# Swap by swap: a nanobody against an ASCH domain-containing protein

The target is an ASCH domain-containing protein from Flavobacterium.

Target sequence: MLLTFSKQKFEDLIKKNIKQHTIRADKTNRWKAGNSIQFWNGNPRNTRGKMKPYQFGNAIVDRVLPIEIYPNENKIIVENFTYEKENLDYIAVNDGFDNWEEMKTFFTENFTGKLIIWKDCSWL

Starting nanobody (numbered sequentially, not by an antibody scheme): QVQLVESGGGSVQAGGSLRLSCAASGRTSIINIMAWFRQAPGKERENVAVILLSDGSTYYAESVKGRFTISRDNAKNTVYLQMNSLKPEDTAVYYCAAGINPLGGFAPAFLYRYWGQGTQVTVSS

All structures here are computed rather than measured, as is every verdict on whether binding rises, falls or holds.

## Trial 1

Q: Is A109P, in the binder's CDR3 loop, neutral as far as binding goes?

A: Yes, it is predicted to be neutral. Ala109 only grazes target Tyr83, and proline does the same, so the loop seems to accept a stiffer residue without profiting from it. The starting design remains the template for the next swap.

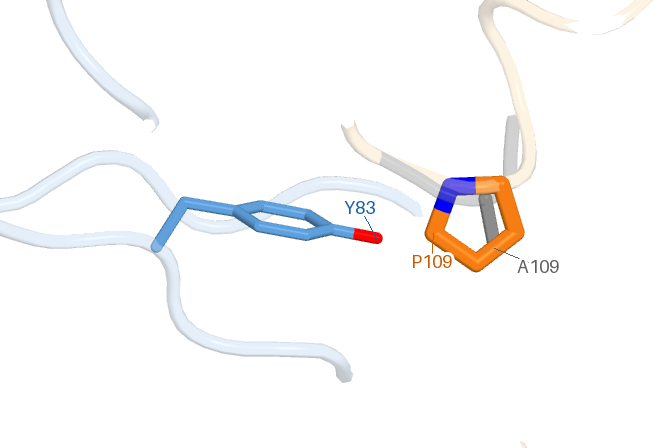
A109P beside target Tyr83, with the old side chain in gray, the new one in orange and the target in blue. These views use one predicted model apiece and draw its polar contacts as dashes; only those that persist from model to model count as bonds in the text.

## Trial 2

Q: Does the I100T variant show enhanced affinity over the template?

A: Yes, predicted affinity is enhanced. In CDR3, Ile100 brushes target Asn17 and Gln20, whereas Thr100 finds no lasting partner. Binder Arg113 also comes near the like-charged target Arg63. These contacts do not explain the gain, though a small polar residue may suit this polar edge better. I100T enters the template.

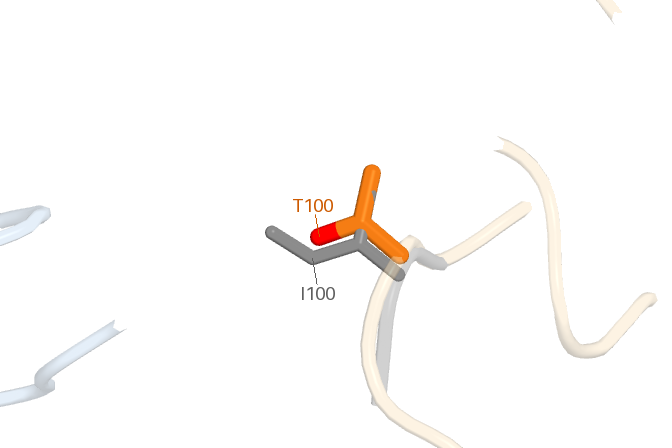
I100T, with the old binder laid onto the new pose and no target residue near enough to draw.

## Trial 3

Q: Does G105F + F106A + A107L, all in CDR3, reduce binding to the target?

A: No, it greatly increases predicted binding. Previously, binder Phe106 rests against target Tyr90 while its two neighbors contribute little. Now Phe105 and Leu107 both lie against that ring, and Ala106 only skims it. Elsewhere, binder Thr100 gains a backbone hydrogen bond to target Asn17, and binder Asn101 bonds to the backbone of target Ile18 and meets target Gln20.

Covering Tyr90 with hydrophobic side chains may seat the whole loop better, but no swap can be credited alone. All three are carried forward.

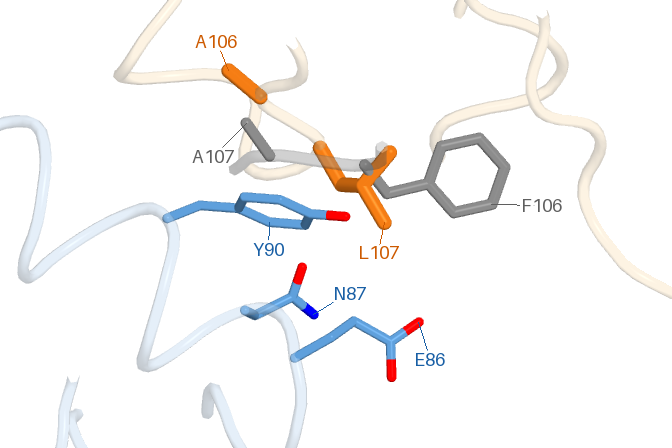
A107L and F106A near target Glu86, Asn87 and Tyr90, with the old binder laid onto the new pose.

## Trial 4

Q: Does L103F + F110Y + Y112A weaken or strengthen the binder's grip?

A: It sharply weakens the predicted grip. In the template's CDR3, Leu103 leans on target Ile18, Tyr112 grazes target Arg63, and Phe110 nestles in a pocket of target Leu65, Val78, Tyr83, Ile91 and Leu115. The variant cannot be placed reliably, so its contacts are unknown. A hydroxyl in that greasy pocket may be part of the cost. The template stands.

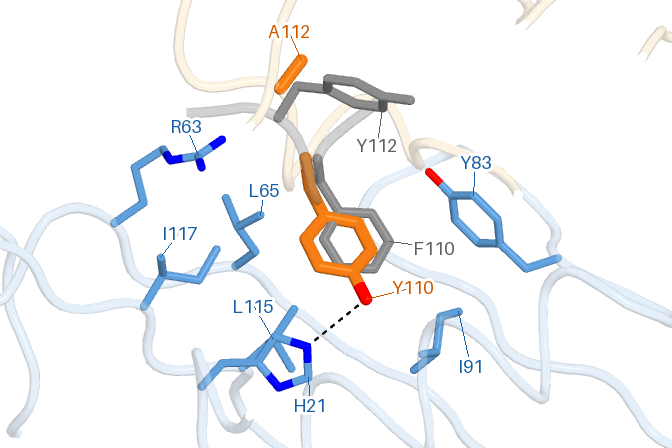
F110Y and Y112A, with target residues including Arg63, Leu65, Tyr83 and Ile91.

## Trial 5

Q: Is D55G, in the binder's CDR2, worth making?

A: Not for binding; essentially no change is expected. Neither Asp55 nor glycine keeps contact with the target, which probably explains why losing the charge matters little. The swap is not kept.

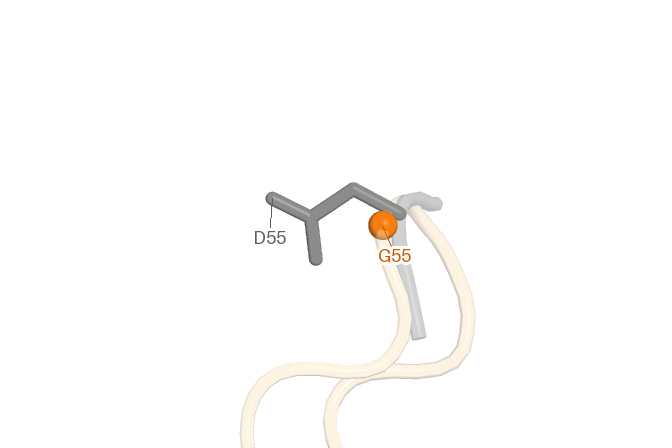
D55G, with no target residue close enough to show.

## Trial 6

Q: Does the L107Y variant hold on to the target more tightly?

A: Seemingly not; its modelled grip loosens a great deal. Tyr107 still lies against target Tyr90, as leucine does, but other contacts disappear. Binder Asn101 loses its hydrogen bond to the backbone of target Ile18, binder Pro102 leaves that same residue, and binder Arg113 parts from target Lys119. The larger ring may push the rest of CDR3 out of place. Leu107 stays.

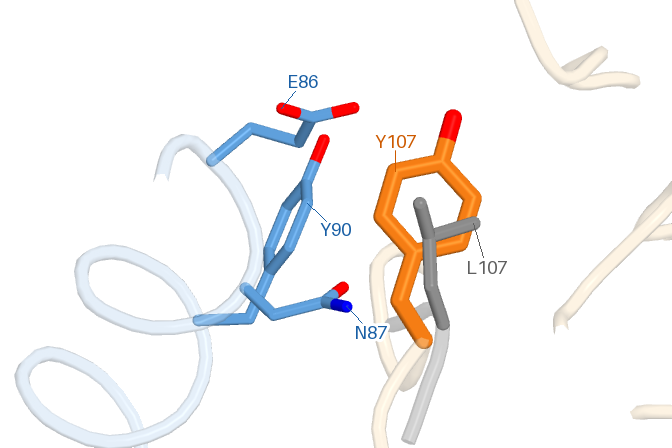
L107Y beside target Glu86, Asn87 and Tyr90.

## Trial 7

Q: Is L52S + S57R, in CDR2, a neutral change for binding?

A: No, it is predicted to be beneficial. Neither position has a stable contact with the target before or after. In CDR3, Leu111 gains contact with target Ile91, while Asn101 gives up its contact with target Gln20. The benefit may be indirect, and the contacts do not reveal which swap supplies it. Both join the template.

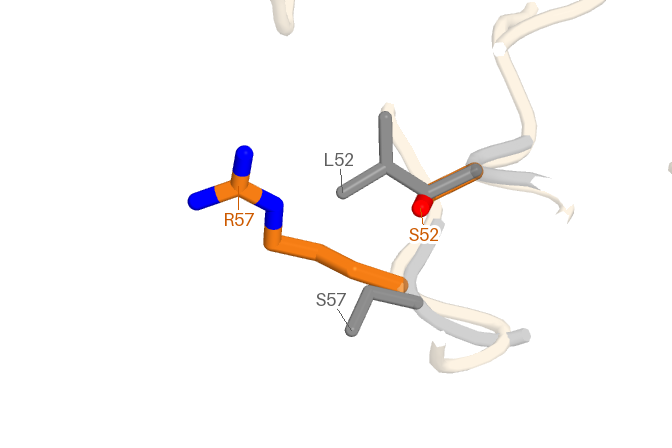
S57R and L52S, with no target residue within drawing range.

## Trial 8

Q: Does P108R + L111M enhance affinity over the template?

A: No, computed affinity is greatly diminished. In the template's CDR3, Pro108 sits against target Tyr83 and Asn87, and Leu111 against Tyr90, Ile91 and Asn94 on a target helix. No dependable binding arrangement emerges for the variant. Longer, more flexible side chains may spoil this close fit, though their effects cannot be separated. Both swaps are dropped.

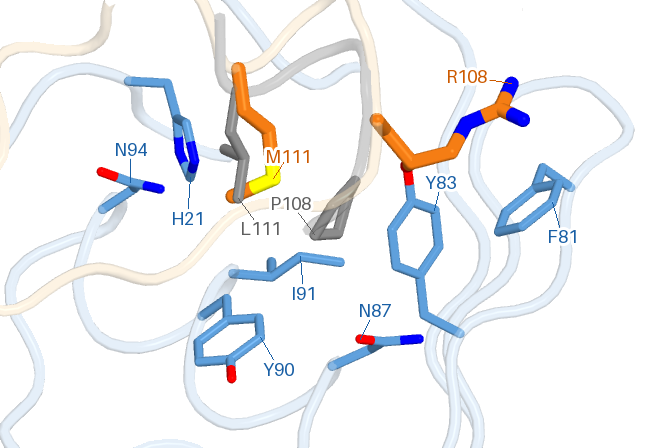
L111M and P108R, with target residues including Tyr83, Asn87, Tyr90, Ile91 and Asn94.

## Trial 9

Q: Does N101R reduce binding to the target?

A: Yes, it reduces predicted binding severely. The binder's Asn101 bridges two parts of the target, hydrogen bonding to the Ile18 backbone and to Asn94. With arginine, the binder's placement becomes uncertain. A short amide can both donate and accept hydrogen bonds, and a long, charged donor probably cannot reproduce that bridge. Asn101 stays.

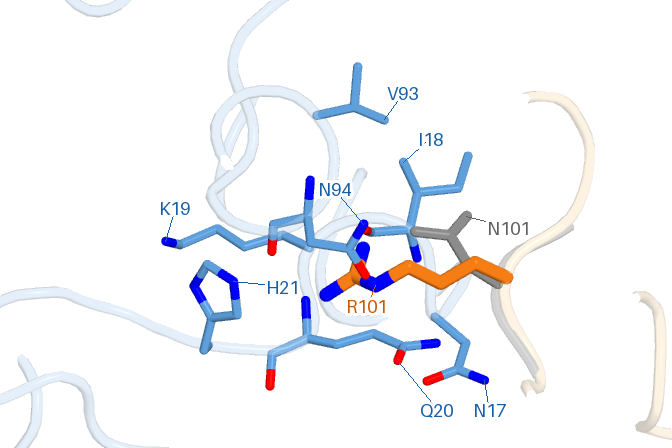
N101R laid onto the earlier pose, near target residues including Ile18, Gln20 and Asn94.

## Trial 10

Q: Would F105Y + F110L + R113K weaken or strengthen the grip on the target?

A: It weakens the modelled grip substantially. Binder residue 105 leaves target Tyr90 for His21 and Asn94, hydrogen bonding to the histidine. Leu110 merely grazes target Tyr83, giving up the pocket and the backbone hydrogen bond to target Arg63. Lys113 loses arginine's faint touch on target Trp118.

The binder shifts, and its Glu44, Pro108 and Leu111 lose contact with target Phe81, Asn87 and Tyr90, respectively. The vacated pocket is a plausible cause, but any of the swaps may contribute. None is kept.

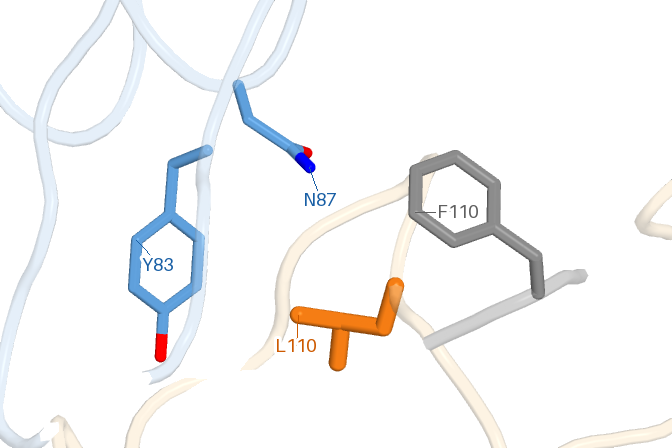
F110L near target Tyr83 and Asn87, with the old binder laid onto the new pose.

## Trial 11

Q: Is L103I + L111P worth making in the binder?

A: Probably not; binding is predicted to fall steeply. The binder docks differently. Its residue 103 moves from target Ile18 to Val78, Ile91 and Leu115, in the pocket that holds the template's Phe110. Residue 111 leaves the target helix and only brushes target Asp62. Proline restricts the backbone and lacks leucine's reach, so it may reshape CDR3, although it is not tested alone. The template is unchanged.

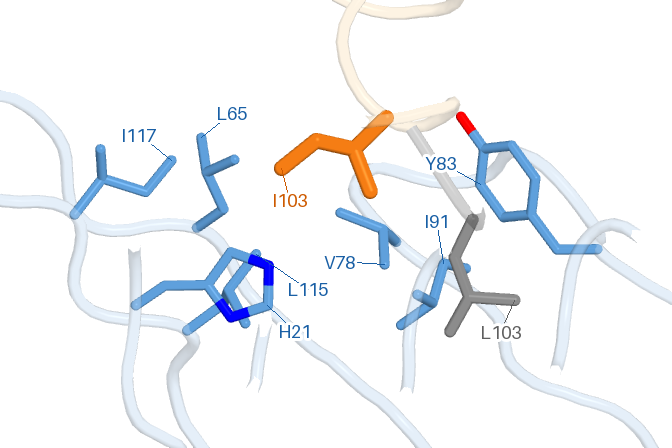
L103I near target residues including Val78, Ile91 and Leu115, with the old binder laid onto the new pose.

## Trial 12

Q: Does the F110V + Y112V variant hold the target more tightly?

A: Seemingly not; its computed grip is far looser, and no trustworthy complex emerges. In the template, Phe110 fills the hydrophobic pocket, while Tyr112 hardly reaches target Arg63. Valine is probably too short to fill the pocket, though losing Tyr112 could also unsettle the loop. Neither swap is kept.

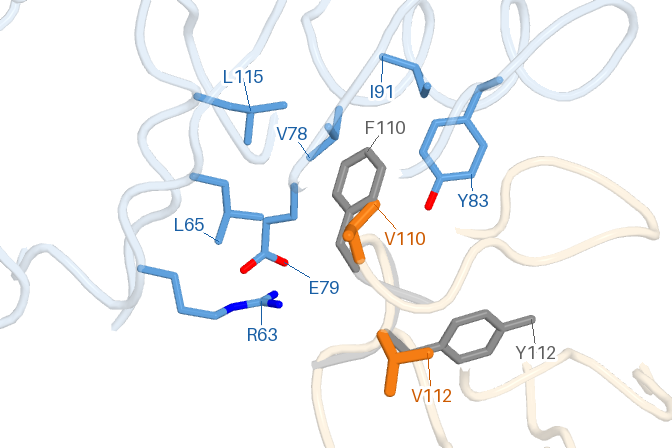
F110V and Y112V laid onto the earlier pose, near target residues including Arg63, Leu65, Val78 and Tyr83.

## Trial 13

Q: Is F110Y on its own neutral for binding?

A: No, it is predicted to be detrimental. Tyr110 keeps the backbone hydrogen bond to target Arg63 and most pocket contacts. It also reaches target Ile117 and hydrogen bonds to target His21, but loses target Tyr83. Binder Leu107 gains target Asn87, while binder Leu111 loses target Ile91. The new bond apparently fails to repay the cost of burying a hydroxyl and altering the packing. Phe110 stays.

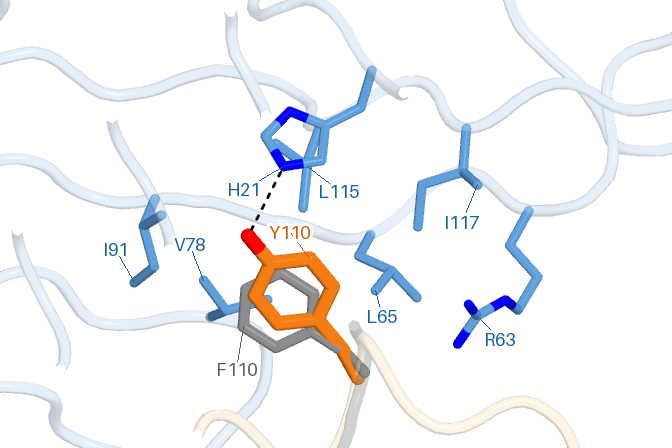
F110Y among target His21, Arg63, Leu65, Val78, Ile91, Leu115 and Ile117.

## Trial 14

Q: Does the L107A variant show enhanced affinity over the template?

A: No, predicted affinity is much diminished. Binder Leu107 lies against target Tyr90, and with alanine the binder has no reliable placement. Since tyrosine also fares badly here, the position seems to need a medium-sized hydrophobic side chain, with alanine too short and tyrosine too bulky. The template keeps leucine.

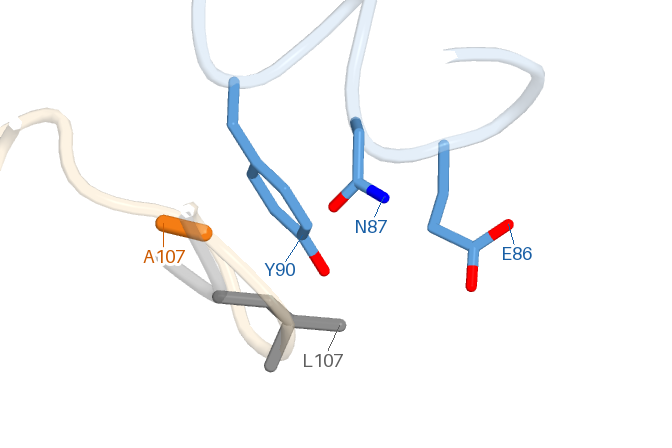
L107A laid onto the earlier pose, beside target Glu86, Asn87 and Tyr90.

## Trial 15

Q: Does R113E, near the end of CDR3, reduce binding?

A: Yes, a large reduction is predicted. Binder Arg113 only skims target Trp118, yet the glutamate variant cannot be positioned with any certainty. So light a contact does not explain the loss; reversing the charge might disturb the loop's own shape. Arg113 stays.

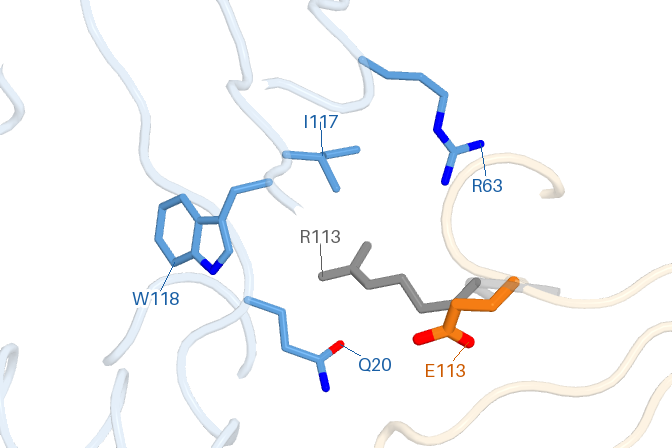
R113E with target Gln20, Arg63, Ile117 and Trp118.

## Trial 16

Q: Does N101G weaken or strengthen this binder's grip?

A: It greatly weakens the predicted grip. Gly101 loses the hydrogen bonds to target Ile18 and Asn94 and makes only glancing contact with target Gln20 and Asn94. Together with N101R, this suggests that both the length and the amide of asparagine matter. The swap is dropped.

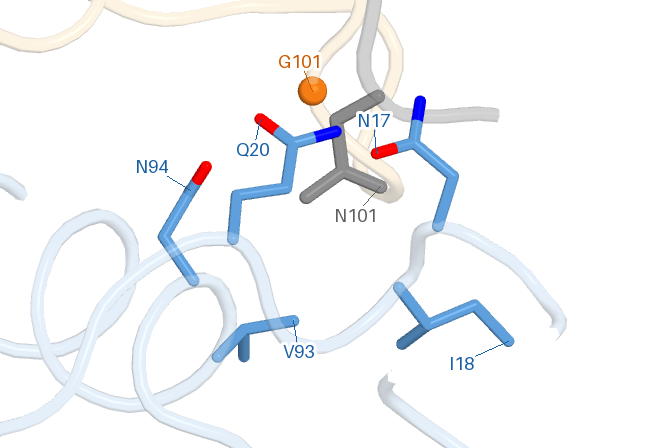
N101G with target Asn17, Ile18, Gln20, Val93 and Asn94.

## The resulting design

The best design overall is the template from trial 7, carrying L52S + S57R + I100T + G105F + F106A + A107L. It is predicted to bind far better than the start, and its interface is modelled with confidence.

Final sequence: QVQLVESGGGSVQAGGSLRLSCAASGRTSIINIMAWFRQAPGKERENVAVISLSDGRTYYAESVKGRFTISRDNAKNTVYLQMNSLKPEDTAVYYCAAGTNPLGFALPAFLYRYWGQGTQVTVSS

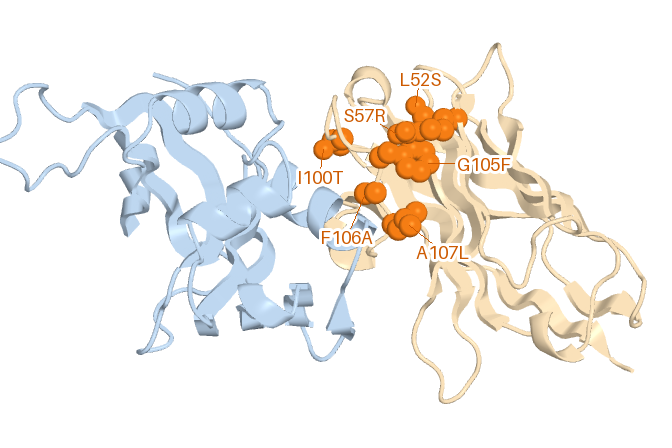
The whole final complex, with the target in pale blue, the binder in pale orange and side chains that differ from the start as orange spheres.

## What this target wants from a binder

The predictions favor an interface carried by CDR3, with a side contact from framework Glu44 to target Phe81. At binder position 110 they favor phenylalanine, which fills the target's hydrophobic pocket while forming a backbone hydrogen bond to target Arg63. Hydrophobic Phe105, Leu107 and Leu111 cover target Tyr90, and compact Pro108 fits against target Tyr83 and Asn87.

At the polar edge, short hydrogen-bonding side chains are favored. Binder Asn101 links target Ile18 and Asn94, and in the final model binder Thr100 bonds to target Asn17 and Gln20. The binder's Arg113 and its Ser52 and Arg57 pair are also favored, despite little or no direct contact.

The predictions argue against a hydroxyl at binder position 110, a much smaller or larger residue at 101 or 107, and a negative charge at 113. Shrinking Phe110 or replacing Leu103, Pro108 or Leu111 also looks risky, though that evidence comes only from combined swaps.